Biochemist: This site on a Fusibacter acetyltransferase mixes aromatic side chains with acids and bases. A binder has to cover the greasy parts while leaving buried polar groups with partners. Our starting point is a 70-residue minibinder.

The target: MIITETERLILRTWTLEDVPYGVALWGNPEVIKHIGLATPMSREAVLESIKKGIDHQIKKGYQHWAVTLKSSGDIIGACGFNAFHQVREQESSIELVFHFLPDAWGNGYATEAAEACLNYAHEHIKIDRIIAGVEGGNIRSIKILDKLGFHYMGLIYFEDSKKFEPMYEFRLTPQRL

The starting binder: MKKLKVKIFPVRLINSLNGNQVIIRGKAEDLPEPIIIRFKMDIDDDELSEEEIDKAIERFKKIVEELLKQ

Folding the sequences together gives this model.
């Protein structure tokens, strides 16, 4: 299912036929270096992740979408949202995530895709704010978030890496007190 | 070692590629500011049970104790 289009990109839901693209993306050591995975994902882990994402799209109306390049039809990355379920809190949030193949870097594709995701959330997803974290000192991602109008909101400690990482926020509704 | 006294503000669950992760914001008596900690936790559903919330809070406390030792 096509979710949104940009000048160069189509964002669509994953299908089970896309597993090889998911393996190419999340099984790639260069990609996972900056996204907090300890090891490349197996084919079985990718398949399970795609199944969970399809179910989440049906239930909640979003996922971590496949980003296809119009010129080739190939999947070049993933961009969209993780669920951000809140217990004992009234504000609703989702987490923006974007992961791209190394060959796709430096072309503005991540910014283009992420901007389309923000516009989609504004129009179609009822939530108060979008959260984004930067892991592994990824300066490229920080520049993208800054371009998109995200605001730095402080440090968060990641127990598995034992590091404090910056967290960013983009608000869709006025902040409650 | 003495028990850490902690006031917990929110407990949040994230579904991600890394599996389910919990975010807890809390204030310990020995810290001047609240701290936010994110860690992996095995969660079967999209919701946290009261037992899972208790386990998450205990793990938060242990992480804070480890940080205070540094």
């Amino acid at each position: 299912m096509i979710i949104t289009e940009t000048e160069r990109l189509i964002l669509r839901t994953w299908t089970l036929e896309d597993v090889p693209y998911g393996v190419a993306l999340w099984g790639n050591p260069e990609v996972i270096k900056h996204i907090g995975l300890a090891t490349p994902m197996s084919r079985e882990a990718v398949l399970e992740s795609i199944k969970k994402g399809i179910d989440h799209q049906i239930k909640k109306g979003y996922q971590h979408w496949a980003v296809t390049l119009k010129s080739s039809g190939d999947i070049i990355g993933a961009c969209g949202f993780n669920a951000f379920h809140q217990v004992r809190e009234q504000e609703s949030s989702i987490e923006l995530v974007f992961h791209f193949l190394p060959d796709a870097w430096g072309n503005g594709y991540a910014t283009e895709a992420a901007e389309a995701c923000l516009n989609y959330a504004h129009e179609h997803i009822k939530i108060d704010r979008i959260i984004a974290g930067v892991e592994g000192g990824n300066i490229r991602s920080i520049k993208i978030l800054d371009k998109l109008g995200f605001h730095y909101m402080g440090l968060i400690y990641f127990e598995d890496s034992k590091k404090f990482e910056p967290m960013y926020e983009f608000r869709l509704t006025p902040q409650r007190l | 070692m003495k028990k850490l006294k902690v006031k917990i503000f929110p407990v949040r669950l994230i579904n991600s590629l890394n599996g389910n992760q919990v975010i807890i914001r809390g204030k310990a008596e020995d810290l001047p500011e609240p701290i936010i900690i994110r860690f992996k936790m095995d969660i079967d559903d999209d919701e946290l049970s009261e037992e899972e919330i208790d386990k998450a809070i205990e793990r938060f406390k242990k992480i804070v104790e480890e940080l205070l030792k540094q």

Structural biologist: Every structure and outcome here is computed, and none has been confirmed by experiment. Each mutant is compared with the baseline, the best design up to that point.

Biochemist: Do D46Q and L67A reduce binding to the target?

Structural biologist: Yes, predicted binding falls sharply. The binder's loop residue D46 only grazes target H85, while L67, in its helix, rests against target Y157. The mutant has no reliable placement. Alanine would cover less of that aromatic ring, but the two edits can't be separated here.

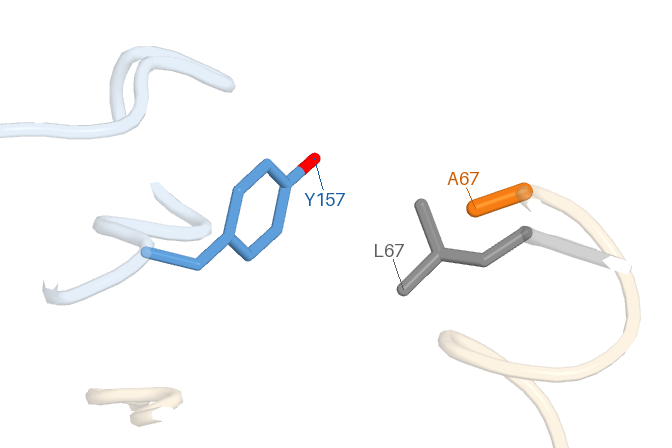
L67A beside target Y157, with the old side chain gray, the new one orange and target residues blue. Only one of the repeated predictions is pictured each time, with dashes for its possible hydrogen bonds; the text goes by what most predictions agree on, which may be fewer bonds.

Biochemist: Is the F39L, D46Y mutant going to bind worse?

Structural biologist: Yes, worse in the prediction. Binder F39, on the third strand, lies against target E159. Leucine removes its flat ring, and tyrosine adds bulk near target H85. Either could matter, but the mutant's position is too uncertain to tell.

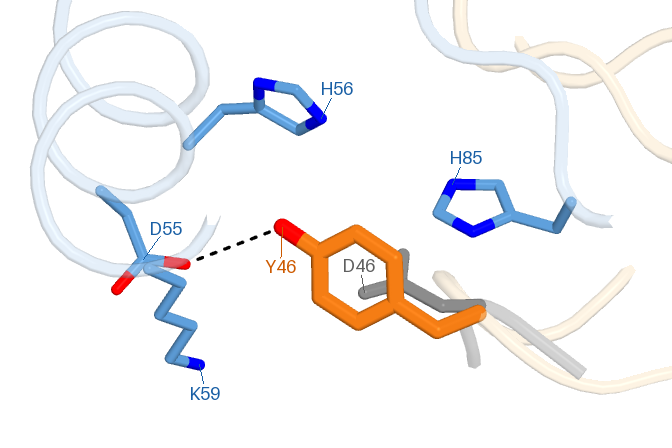
D46Y with target D55, H56, K59 and H85.

Biochemist: Explain whether F9M with I63F gains or loses affinity.

Structural biologist: It loses a great deal of predicted affinity. Binder F9, on the first strand, scarcely reaches target R88, whereas the helix's I63 sits against target Y157 and E159. A phenyl ring might crowd that spot, though with no dependable complex this is only an inference.

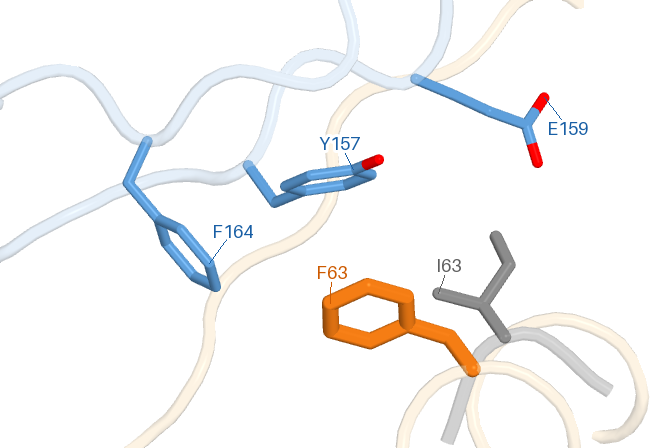
I63F with target Y157, E159 and F164.

Biochemist: Do L13S and D46Q reduce binding?

Structural biologist: No, predicted binding holds. Binder L13 has a backbone hydrogen bond to target H85, while serine keeps no steady contact. Binder N18 also loses its bond to the backbone of target G36, and the contacts don't explain why these losses cost so little. Q46 brushes target H85 as aspartate does. Its tolerance here points suspicion at L67A in the first mutant.

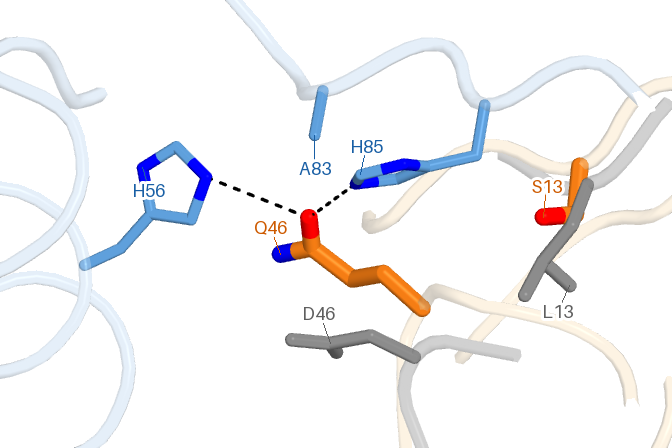
L13S and D46Q with target H56, A83 and H85.

Biochemist: Is the I8V, N15D, I36S mutant going to bind worse?

Structural biologist: No, it is predicted to bind better, and it becomes the baseline. On the binder's first strand, position 8 has no steady contact either way, and D15 gives up asparagine's backbone bond to target A83, merely skimming target N82. On the third strand, S36 keeps isoleucine's contact with target I156 and its backbone bond to Y157. Binder N18 loses its bond to target G36. None of this explains the gain.

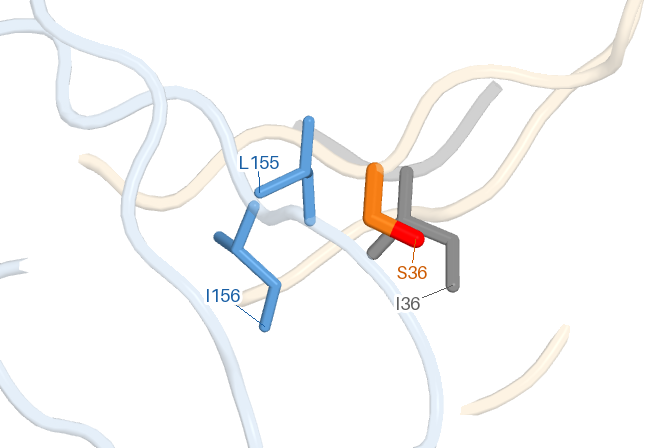
I36S with target L155 and I156.

Biochemist: Explain whether I14L, S36M and I63R together gain or lose affinity.

Structural biologist: They lose heavily in the prediction, leaving no credible arrangement. In the baseline, binder I14 touches target N82, S36 pairs with the target's strand at Y157, and I63 covers Y157 and E159. Arginine might attract that glutamate, but it also puts charge where a compact hydrocarbon sits. Any of the edits could be responsible.

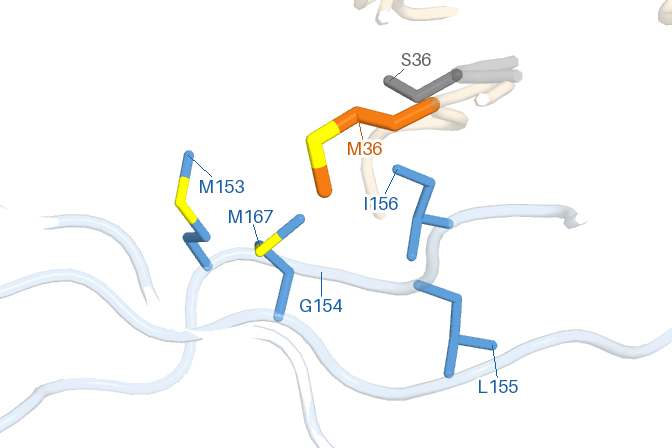
S36M with target M153, G154, L155, I156 and M167.

Biochemist: Do L13Q, S36V and L48Q reduce binding?

Structural biologist: Yes, modelled binding drops steeply, and the binder's placement becomes uncertain. Binder L13 lies loosely along target A83 to H85, S36 meets target I156, and the loop's L48 leans on target V87. Polar glutamine may suit that valine poorly. Size alone is an unlikely objection to V36, since the larger isoleucine fits in the starting design.

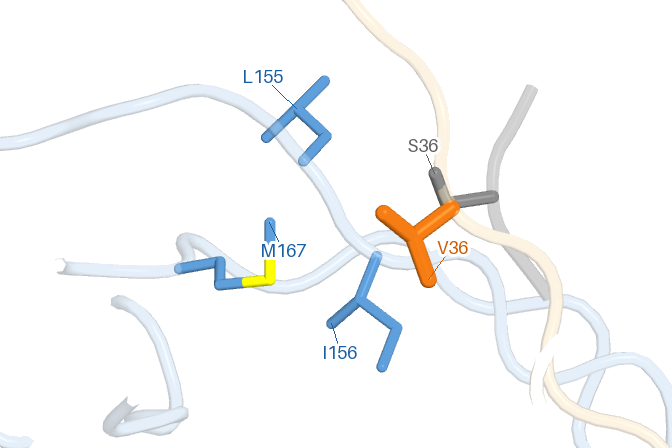
S36V with target L155, I156 and M167.

Biochemist: Is the F39T, L67M mutant going to bind worse?

Structural biologist: Yes, it is predicted to be worse, despite new contacts. Binder T39 stays against target E159 and adds a hydrogen bond to it, while M67 reaches target F164 as well as Y157. Elsewhere, binder N18 leaves target L37, binder I53 leaves target V87, and binder E50 loses its salt bridge to target R88. Those losses may outweigh the local gains.

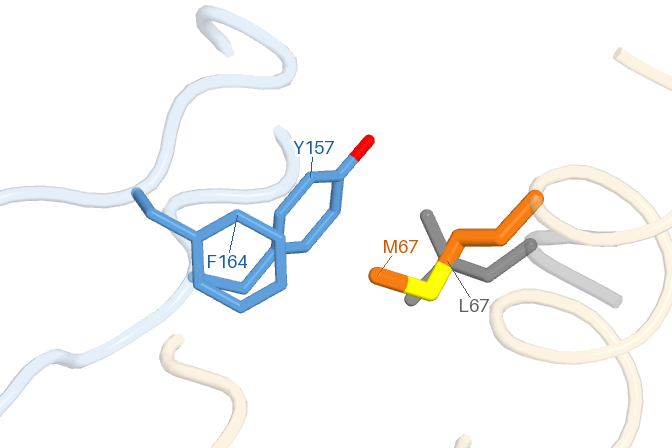
L67M with target Y157 and F164.

Biochemist: Explain whether the L13I, D15L, R38K mutant gains or loses affinity.

Structural biologist: It loses much of its expected affinity, with no trustworthy complex. Binder L13 and D15 touch the target only lightly, but R38, on the third strand, forms a salt bridge with target E95, lies against F158 and bonds through its backbone to Y157 and E159. Lysine keeps the charge but lacks arginine's reach and flat guanidinium group. That makes it a plausible cause, though not an isolated one.

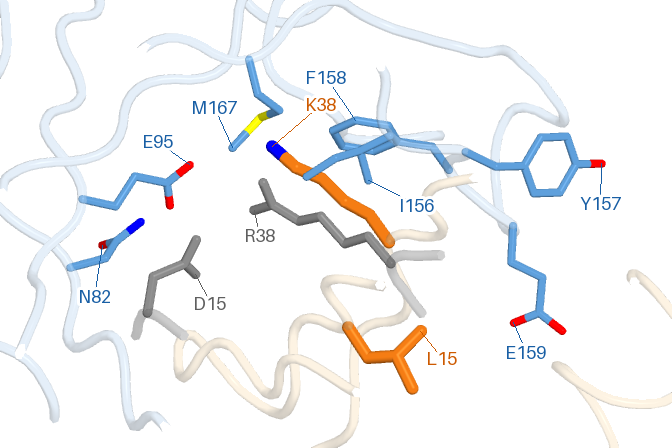
R38K and D15L, laid onto the earlier design's pose, with target residues including N82, E95, F158 and E159.

Biochemist: Do P10E and I14V reduce binding?

Structural biologist: No, they increase predicted binding, and both enter the baseline. On the binder's first strand, P10 rests on target E89. Glutamate keeps that contact, despite the like charge, and adds a salt bridge to target R129. The smaller V14 meets target F84 instead of N82. Binder V11 gains side-chain contact and a backbone bond with target R88, and binder R12 settles against target E89, although binder L17 leaves target H64. Replacing proline may help the strand align, but the credit belongs to the pair.

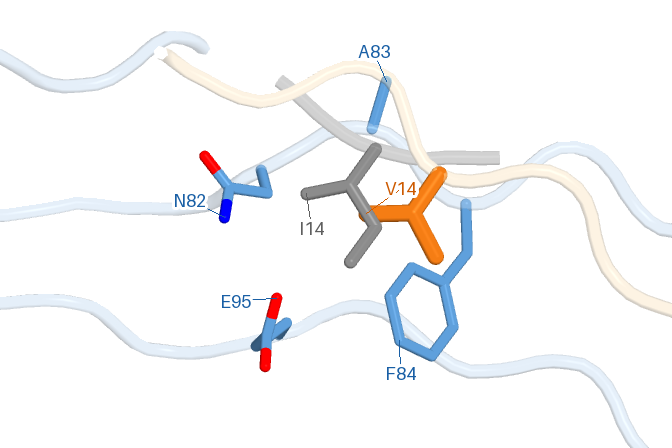
I14V with target N82, A83, F84 and E95.

Biochemist: Is the I53L, I63V mutant going to bind worse?

Structural biologist: No, about equally in the prediction, so the baseline stays. In the binder's helix, L53 only skirts target V87 and R88, where isoleucine contacts V87 firmly. V63 still covers target Y157 and E159, suggesting that a smaller branched side chain is enough there.

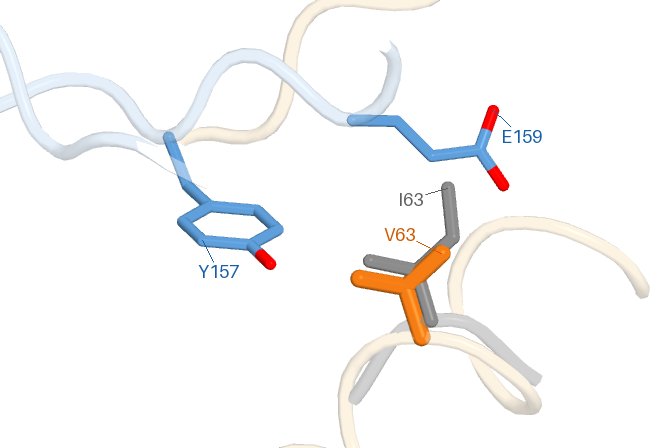
I63V with target Y157 and E159.

Biochemist: Explain whether D15E with L67V gains or loses affinity.

Structural biologist: Neither; predicted affinity is conserved, and the edits aren't kept. In this baseline, binder D15 has a backbone bond to target A83. Glutamate preserves it and reaches target H85 with a hydrogen bond, to no net benefit. Binder V67, like leucine, touches target Y157 and F164, so modest shortening seems acceptable.

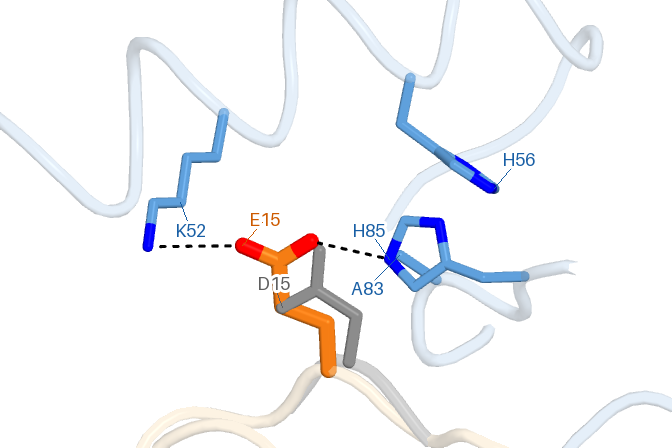
D15E with target K52, H56, A83 and H85.

Biochemist: Do I23P and S36A reduce binding?

Structural biologist: Yes, severely in the prediction, and no convincing placement remains. Binder I23, on the second strand, spans target F84 and I156. Proline would shrink that hydrophobic cover and remove a backbone NH, probably disturbing the sheet. Alanine takes away the hydroxyl of binder S36, beside target I156, but its own effect is unknown.

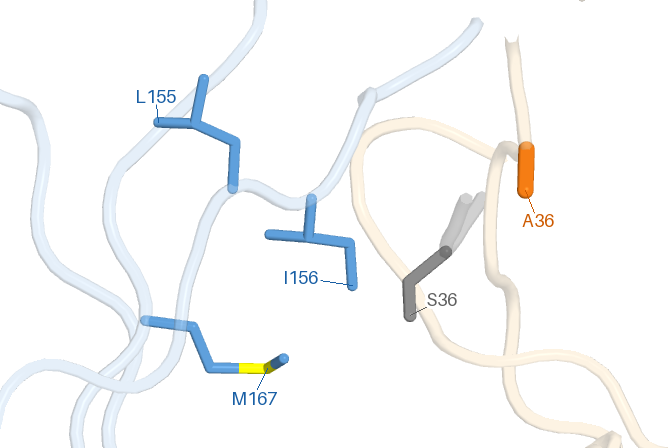
S36A, laid onto the earlier design's pose, with target L155, I156 and M167.

Biochemist: Is the V11M, R12D mutant going to bind worse?

Structural biologist: No, better by prediction, and this is the new baseline. Binder R12 has a salt bridge to target E89 and a hydrogen bond to S93, but sits near the positive R129. Aspartate gives up those interactions, stays against target F84 and hydrogen-bonds to Q86 and Q90. Binder M11 keeps valine's contact and backbone bond with target V87, trading R88 for a backbone bond to Q90. Binder V8 now meets target R88, and binder E10 moves from target E89 to Q90. Relief of charge repulsion may contribute, though neither edit appears alone.

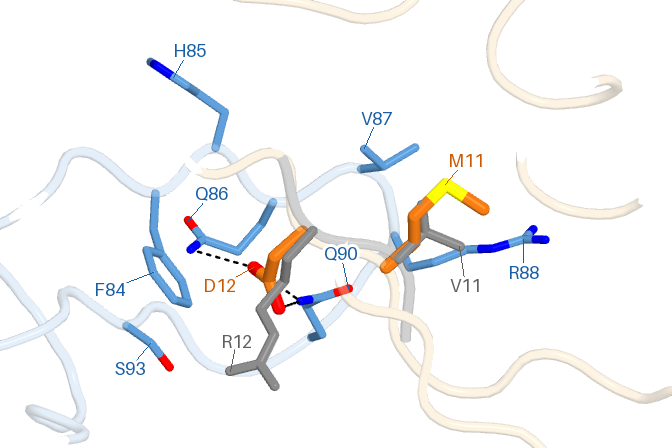
R12D and V11M with target residues including F84, Q86, V87, R88 and Q90.

Biochemist: Explain whether S16T with E52Q gains or loses affinity.

Structural biologist: Neither; the computed affinity is about the same, so the baseline stands. On the binder's first strand, threonine's extra methyl group accompanies fuller contact with target N82, which serine hardly reaches. Position 52, in the binder's helix, has no steady contact as either acid or amide.

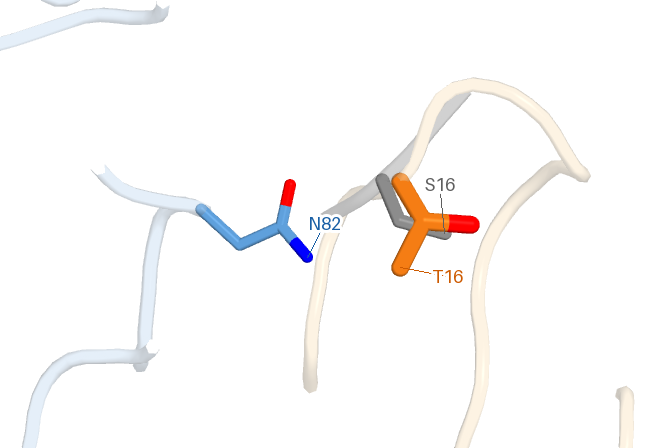
S16T beside target N82.

Biochemist: Which design comes out best overall?

Structural biologist: The one carrying I8V, P10E, V11M, R12D, I14V, N15D and I36S. It is predicted to bind far better than the start, with a confidently modelled interface.

Its sequence: MKKLKVKVFEMDLVDSLNGNQVIIRGKAEDLPEPISIRFKMDIDDDELSEEEIDKAIERFKKIVEELLKQ

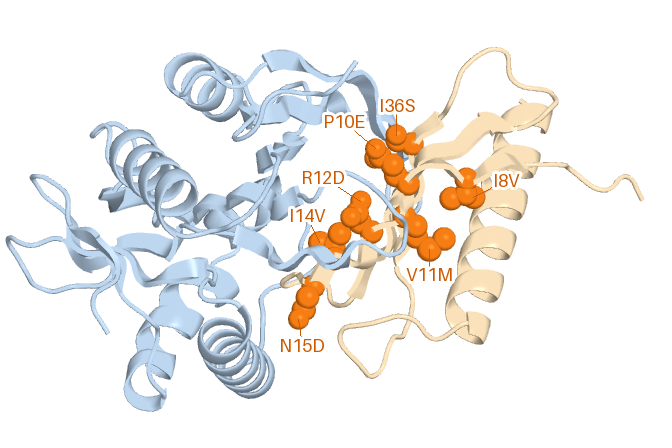
The whole final complex, with the target pale blue, the binder pale orange and side chains that differ from the start as orange spheres.

Biochemist: So what does this target want from a binder?

Structural biologist: The predictions favor backbone pairing along two target stretches. Binder positions 11, 13 and 15 bond to target V87, H85 and A83, and binder 36 and 38 bond to target Y157 and E159.

They also favor hydrophobic cover: binder V14 and I23 on target F84, L17 on target W26, L48 and I53 on target V87, and aliphatic side chains at 63 and 67 on target Y157, where valine is tolerated.

Charges should complement their surroundings. Binder E10 pairs with target R129 and binder D15 with target K52, while binder D12 hydrogen-bonds to target glutamines. Opposite the target's acids E95, E159 and D160 sit binder R38, R59 and K40, respectively.

Be wary of proline at binder position 23, a bulky or charged residue at 63, alanine at 67, and replacing R38 or F39. Each accompanies a predicted loss, but always alongside other edits, so these remain cautions to test.